Building a nanobody against a DUF7480 domain-containing protein, one change at a time

The target is a DUF7480 domain-containing protein from Enterobacterales, and the sequence shown may be only one domain of it. The binder is a nanobody of 114 residues. Both are numbered sequentially along the chains below.

Target: MKRIFPLAFPFLLAGCPSIGDRIPVDYPATANLREGKVCITVQPQGDEKLAGISIYRLDEAQSRTFKFFDPLQDVAPNQCVPDEGYVFTPGQQYHFSAKLVSLNKQQAGEFPSAREFVAEFALQQAATELRLVSLPPSH
Starting binder: QVQLVESGGGLVQAEGSLRLSCLVSGDPFRFFEMGWYRQAPGKQREFVARIRLEGTPEYADSVRGRFTISKDNSKKTLYLQMGSLQPEDTAVYYCRLLVFESYWGQGTQVTVSS

Folding the sequences together gives this model.
Amino acid sequence: MKRIFPLAFPFLLAGCPSIGDRIPVDYPATANLREGKVCITVQPQGDEKLAGISIYRLDEAQSRTFKFFDPLQDVAPNQCVPDEGYVFTPGQQYHFSAKLVSLNKQQAGEFPSAREFVAEFALQQAATELRLVSLPPSH
Amino acid sequence: QVQLVESGGGLVQAEGSLRLSCLVSGDPFRFFEMGWYRQAPGKQREFVARIRLEGTPEYADSVRGRFTISKDNSKKTLYLQMGSLQPEDTAVYYCRLLVFESYWGQGTQVTVSS
């Protein structure tokens, strides 16, 4: 973070991307509650499998939880992406990312060969029930 | 938790060779794109090479044929073999891992003297 650019001058913020850089596009994930628990679903294509997840509270973006999967894990559109025991607290807002990788596309040199699915949501405690409110993704 | 540590930089004479290493800690190395970028004094950081799973390398035109990128998954290490080095290759070289965002090492200095 602060030391990542010790040789970087202030004007390099605009110059970080190069002509060879590829800018990933985020895809929408769906956040729901199932049996009182947060469930994030994604839309895999082809041979895509789950390679990793990233979870953080929106007010603590510097304190991210990452989990990675080797071997890659199967994921279906109607299945909850594993959160690996992450504890979601009512009253908080979260960013949940899942990275899906296609080995077939990587072997073929096809771009993009990985897609990131993102859901942002708020958890609310209303009387005796938990509620999940989806937030619009960043533009 | 993702950390990248570059090594192997130094001073070398023109037409010489150098091998850079980038050790990745704290994640599964195999499935994510990695690359090398460089920044010469007074210039913007520029792409040098990248590699995807299964060793499909891509190179900037300025280094094609002289540099070779490779990965050793068992050692979680990315390499850049640099041959036929010229003074214009002088720069700080950065390792990049692209997962949920770009992760960068602190860089290693390569200086090519004539």

In the starting model, the third binding loop (CDR3) did much of the work. The binder's Phe100 sat in a pocket lined by target residues including Gly52, Ile53, Phe66 and Ser97, while its Glu101 paired with the target's Arg64. From CDR1, Phe32 lay against Ala51 and Phe68, and Arg30 formed a salt bridge with Asp70. From CDR2, Arg50 and Glu58 reached Gly20 and Arg22. Every structure here, and every gain, loss or tie, is a computed estimate, not a measurement.

1. The first variant carried three substitutions: Asp27→Ile and Phe31→Thr in CDR1, and Phe100→Met in CDR3. Asp27 had touched the target's Phe68, Phe31 had covered Asp70, Leu72 and Leu103, and Phe100 had filled its pocket. The predicted affinity of this triple variant, set against the starting design, came out behind, so the start remained the current lead. The model could not place the new side chains reliably. Two aromatic rings were lost at once, which may have cost packing, but the three effects can't be separated.

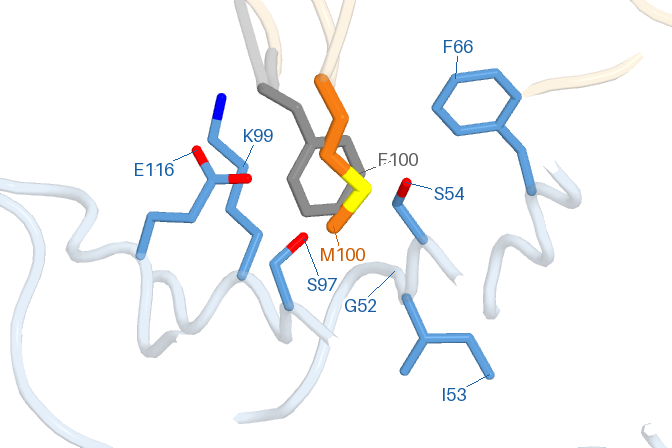
Close-up of Phe100→Met, with the old side chain in gray, the new one in orange and target residues, including Gly52, Phe66 and Glu116, in blue. Each close-up shows one of several predicted models, with close polar atoms joined by dashes; the text counts only contacts that most of the models share.

2. Next came Glu33→Tyr, in CDR1. Glu33 had made no steady contact with the target. Honestly, the Glu33→Tyr variant looked like a step backward in the predictions, and the current lead stayed put. The new side chain had no dependable placement, so the contacts don't explain the loss. The swap trades a negative charge for a bulky ring, and either change could matter.

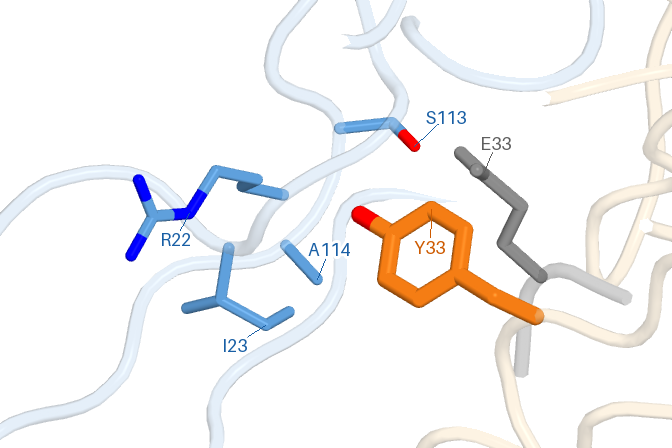
Close-up of Glu33→Tyr, with the target's Arg22, Ile23, Ser113 and Ala114.

3. Pro28→Ser altered a CDR1 residue that had rested on the target's Phe68 and Asp70. Under this substitution, predicted affinity for the target held steady, and the current lead was kept. The complex shifted a little, and Ser28 hydrogen-bonded to Asp70 but no longer touched Phe68. A polar contact gained for a greasy one lost may explain the tie.

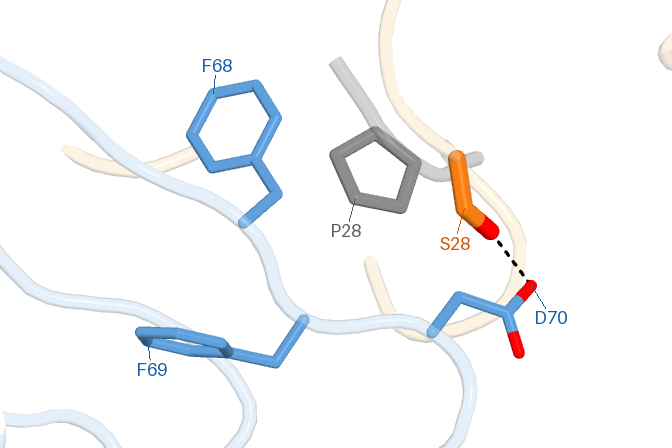
Close-up of Pro28→Ser, with the target's Phe68, Phe69 and Asp70.

4. Arg30→Tyr removed the CDR1 arginine that had paired with the target's Asp70. The variant was scored against the current lead, and its predicted binding was judged worse, so it was dropped. Tyr30 could not be positioned with confidence. Tyrosine has no positive charge to offer an aspartate, which is the likely reason.

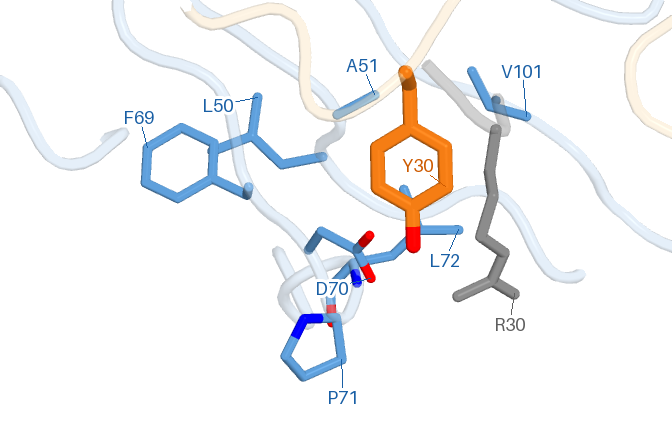
Close-up of Arg30→Tyr, the variant laid onto the earlier design's pose, with the target's Asp70, Leu72 and Val101 among the residues drawn.

5. Phe31→Val tested on its own a CDR1 position changed earlier in company. Phe31 had lain against the target's Asp70, Leu72 and Leu103. Given this substitution, predicted binding dropped, and the current lead was unchanged. The model gave no reliable placement for Val31. Valine is much smaller than phenylalanine and probably covers less of that surface.

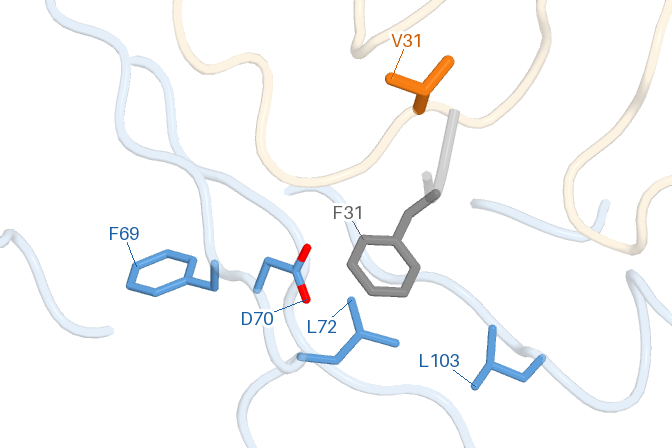
Close-up of Phe31→Val, the variant laid onto the earlier design's pose, with the target's Phe69, Asp70, Leu72 and Leu103.

6. Phe100→Leu returned to the CDR3 pocket, where the phenylalanine had touched Gly52, Ile53, Ser54, Phe66, Ser97, Ala98, Lys99 and Glu116. Compared with the current lead, Phe100→Leu produced looser predicted binding and was set aside. Leu100 had no trustworthy placement either. Leucine is greasy but lacks the flat ring, so hydrophobicity alone may not be enough here.

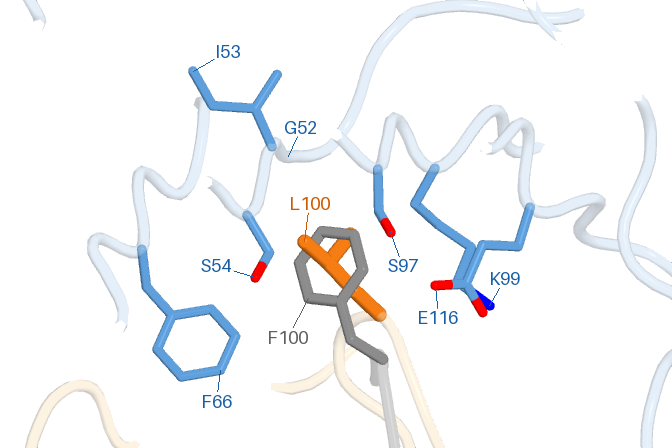
Close-up of Phe100→Leu, with the target's Gly52, Ile53, Phe66 and Glu116 among the residues drawn.

7. Thr56→Ile changed a CDR2 residue that had made no steady contact. The predicted affinity of this variant, set against the current lead, came out ahead, and it became the new lead. Ile56 now touched the target's Gly109. The complex also shifted: the binder's Tyr37 met Ser18, and the Gln44 side chain hydrogen-bonded to the backbone of Pro17 and touched Ile19, while Pro28 lost Asp70. A greasier side chain at the edge of CDR2 probably helped.

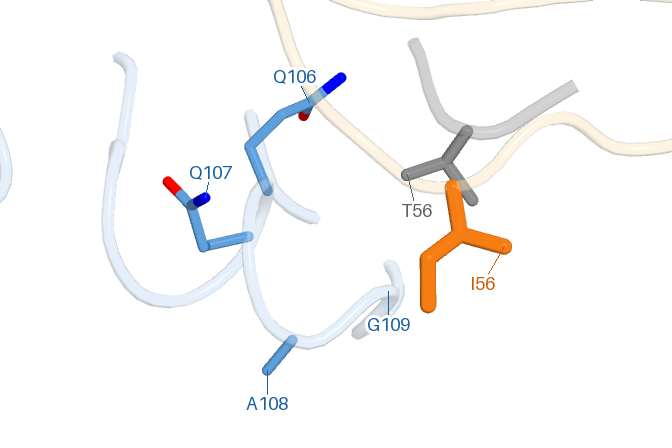
Close-up of Thr56→Ile, with the target's Gln106, Gln107, Ala108 and Gly109.

8. Arg96→Ser cut back a CDR3 arginine that held a salt bridge with the target's Asp21. Honestly, the Arg96→Ser variant looked like a step backward by prediction, and Thr56→Ile stayed in the lead. Ser96 made no steady contact, and as the complex shifted, Tyr37 lost its hydrogen bond to the same Asp21. Serine cannot replace the lost charge pairing, which likely accounts for the result.

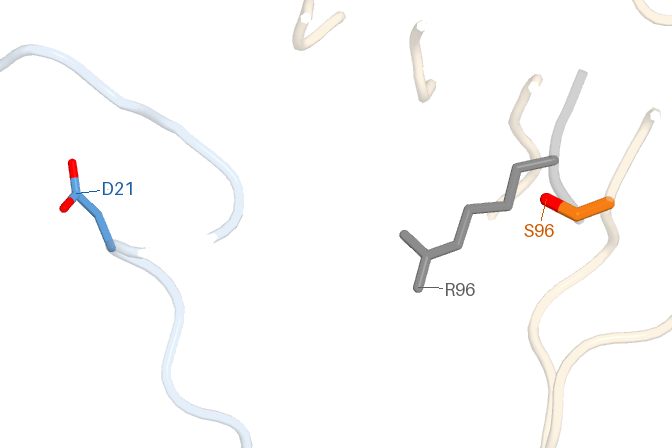
Close-up of Arg96→Ser, with the target's Asp21.

9. Arg52→Gly stripped a CDR2 side chain with mixed contacts: it touched the target's Gln106 and hydrogen-bonded to Ser113, but sat near Arg22, which carries the same charge. Under Arg52→Gly, predicted affinity held steady, and the lead did not change. Gly52 made no steady contact. Relief from the like charge may have offset the contacts given up.

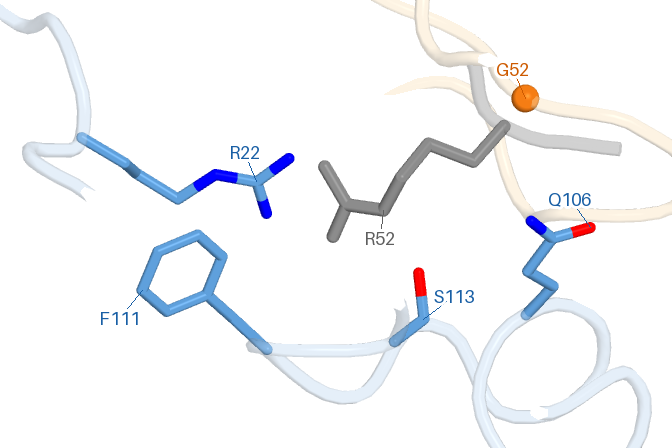
Close-up of Arg52→Gly, with the target's Arg22, Gln106, Phe111 and Ser113.

10. Three CDR1 substitutions came together: Pro28→Asp, Phe31→Leu and Phe32→Met. In the current lead, Pro28 touched the target's Phe68, Phe31 covered Asp70 and Leu72, and Phe32 lay on Ala51 and Phe68. The variant was scored against that lead, and its predicted binding was judged far worse, so none of the three was kept. No new side chain was placed with confidence. Losing two rings and adding a negative charge near Asp70 could each have hurt, but the shares are unknown.

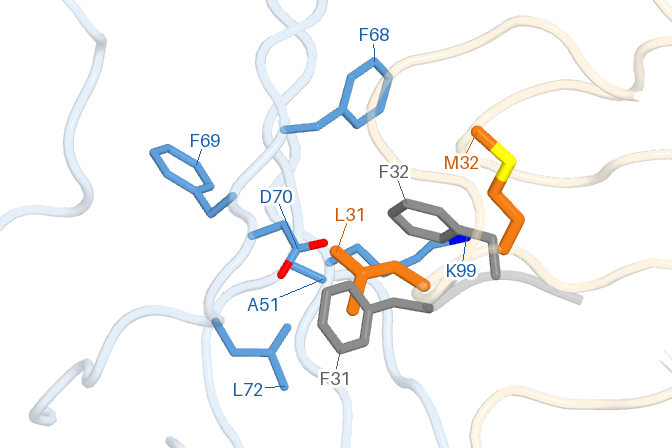
Close-up of Phe31→Leu and Phe32→Met, the variant laid onto the earlier design's pose, with the target's Ala51, Phe68, Asp70 and Leu72 among the residues drawn.

11. Arg52→Tyr revisited the CDR2 arginine that touched Gln106, bonded to Ser113 and crowded Arg22. Given this substitution, predicted binding rose, and the variant became the current lead. Tyr52 kept the contact with Gln106 but not the bond to Ser113, and nearby Leu53 lost Leu103. An uncharged ring probably keeps useful packing without the repulsion.

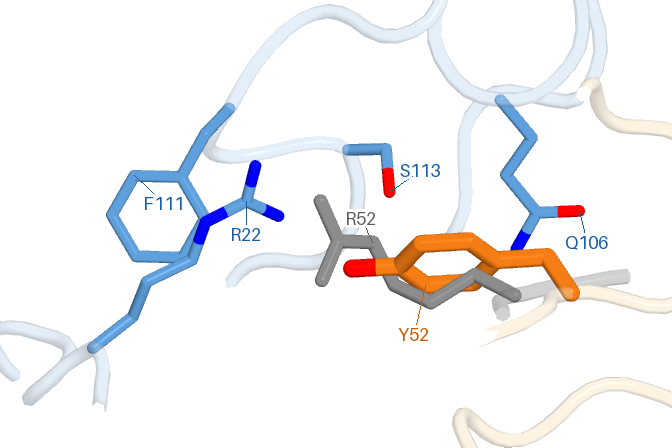
Close-up of Arg52→Tyr, with the target's Arg22, Gln106, Phe111 and Ser113.

12. Leu53→Ile was a subtle change in CDR2, where Leu53 only grazed the target's Gln106. Compared with the current lead, Leu53→Ile produced far looser predicted binding and was rejected. Yet Ile53 gained contacts with Val101 and Ser113, plus a backbone hydrogen bond to Gln106. The complex shifted, costing Phe31 its own backbone bond to Gln106 and Phe32 its contact with Ala51. These mixed changes don't clearly explain so large a drop.

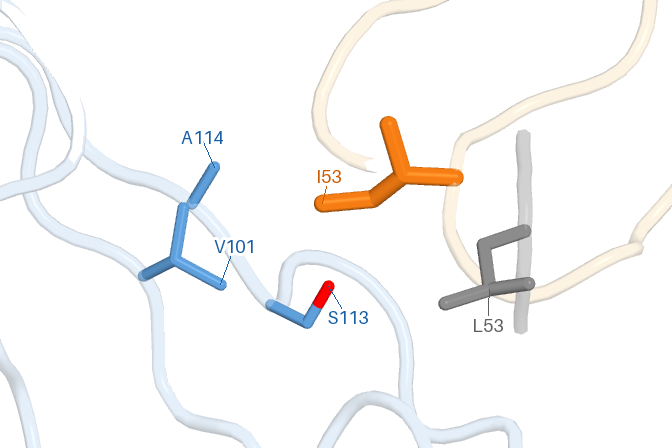
Close-up of Leu53→Ile, the old binder laid onto the new pose, with the target's Val101, Ser113 and Ala114.

13. Ser102→Gly altered a CDR3 residue with no steady target contact. The predicted affinity of this variant, set against the current lead, came out far behind, and the lead stood. Gly102 touched nothing either, but the complex shifted: Phe31 lost its backbone bond to Gln106, and Gln44 its bond to Pro17. Glycine makes a backbone more flexible, so the loop may have been held less firmly.

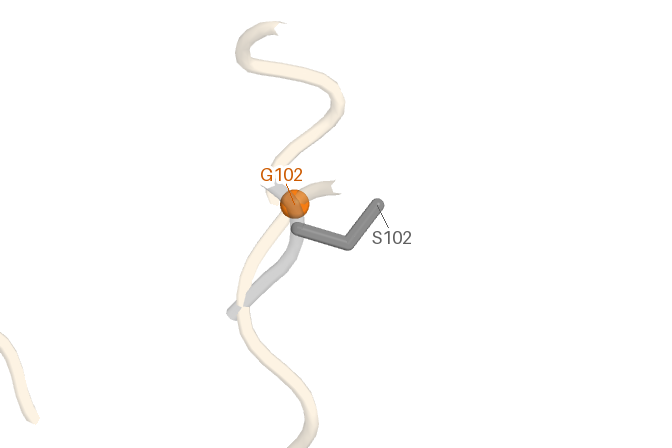
Close-up of Ser102→Gly, the old binder laid onto the new pose, with no target residue close enough to be drawn.

14. This variant combined Asp27→Trp in CDR1 with Leu53→Phe and Ile56→Val in CDR2. Asp27 had touched the target's Phe68, while Leu53 and Ile56 made only light contact around Gln106. Honestly, the triple variant looked like an improvement in the predictions, and all three substitutions were carried into the new lead. Trp27 lay against both Phe66 and Phe68, Phe53 lightly met Leu103 and Gln106, and Val56 paired with Gln106 backbone to backbone. Tryptophan's broad ring suits the two phenylalanines, though no single substitution can be credited.

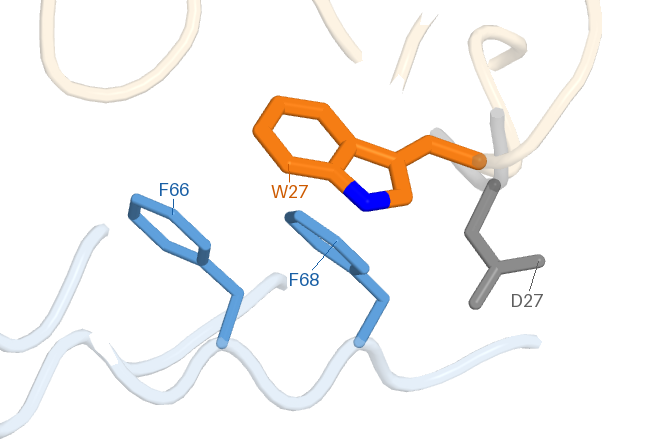
Close-up of Asp27→Trp, with the target's Phe66 and Phe68.

15. Ser102→Gly was tried again, now on the new lead, where Ser102 still had no steady target contact. Under this substitution, predicted affinity went down sharply, and the lead was retained. Phe100 gained a contact with Ala98, but Arg45 lost its bonds to Ser18 and Ile19, and Gln44 its bond to Pro17. Added loop flexibility again seems a plausible cause.

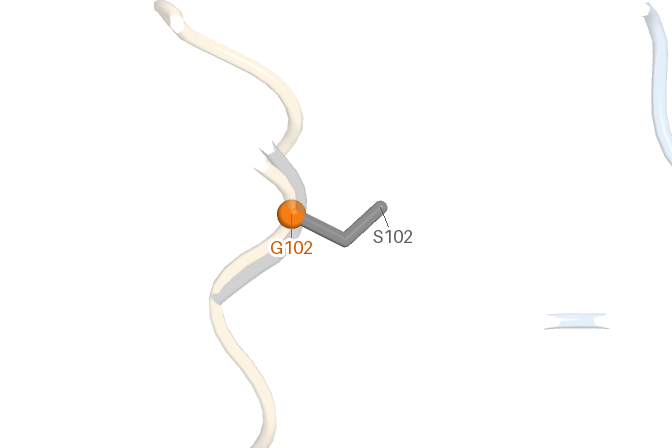
Close-up of Ser102→Gly on the later design, the old binder laid onto the new pose, with no target residue close enough to be drawn.

16. The last variant joined Trp27→Asp, Phe53→Ile and Glu58→Asp. Trp27 had covered Phe66 and Phe68, Phe53 had brushed Leu103 and Gln106, and Glu58 had paired with the target's Arg22. Scored against the current lead, its predicted binding was judged far worse, and nothing was carried forward. Asp27 barely reached Phe68, Ile53 moved onto Ser113, and Asp58 made no steady contact. Aspartate's shorter side chain may not span the gap to Arg22, but the three effects are entangled.

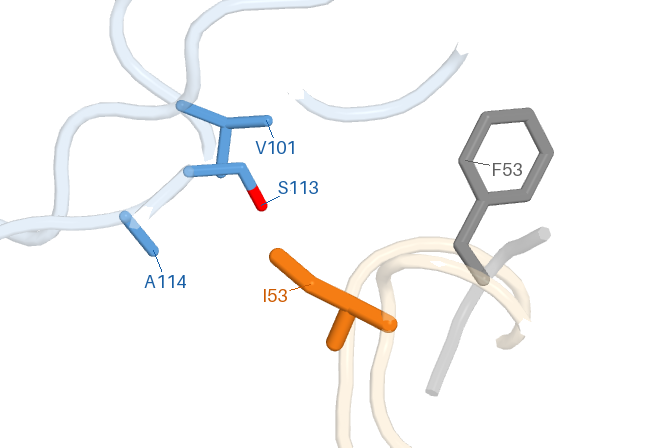
Close-up of Phe53→Ile, the old binder laid onto the new pose, with the target's Val101, Ser113 and Ala114.

The overall best is therefore the variant from paragraph 14, which carries Asp27→Trp, Arg52→Tyr, Leu53→Phe and Thr56→Val relative to the start. It is predicted to bind far better than the starting design, with moderate confidence in the modelled interface.

Final binder: QVQLVESGGGLVQAEGSLRLSCLVSGWPFRFFEMGWYRQAPGKQREFVARIYFEGVPEYADSVRGRFTISKDNSKKTLYLQMGSLQPEDTAVYYCRLLVFESYWGQGTQVTVSS

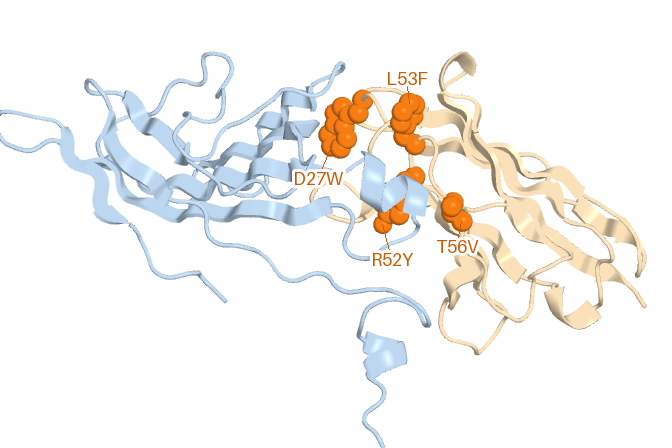
The whole final complex, with the target in pale blue, the binder in pale orange and the side chains that differ from the start as orange spheres.

What does this target want from a binder? The predictions favor a large aromatic at position 100, since leucine alone did worse and methionine was part of a losing set. Position 31 also favors phenylalanine: valine lost alone, and threonine and leucine lost in company. Charges should match their partners, with arginine at 30 facing Asp70 and arginine at 96 facing Asp21. Glutamate at 58 suits Arg22, though its shortening to aspartate was tested only alongside other changes.

Around CDR2, position 52 favors an uncharged ring over arginine, while glycine merely broke even. Position 56 favors a greasy side chain: isoleucine helped alone, and valine came in with a winning set. At 53, isoleucine is best avoided, having lost both alone and in a group. Tryptophan at 27 looks promising against Phe66 and Phe68, but was never isolated. Position 28 tolerated serine. Finally, residues without target contacts still deserve care: keep Glu33 rather than tyrosine, and Ser102 rather than glycine, which lost heavily on two different designs.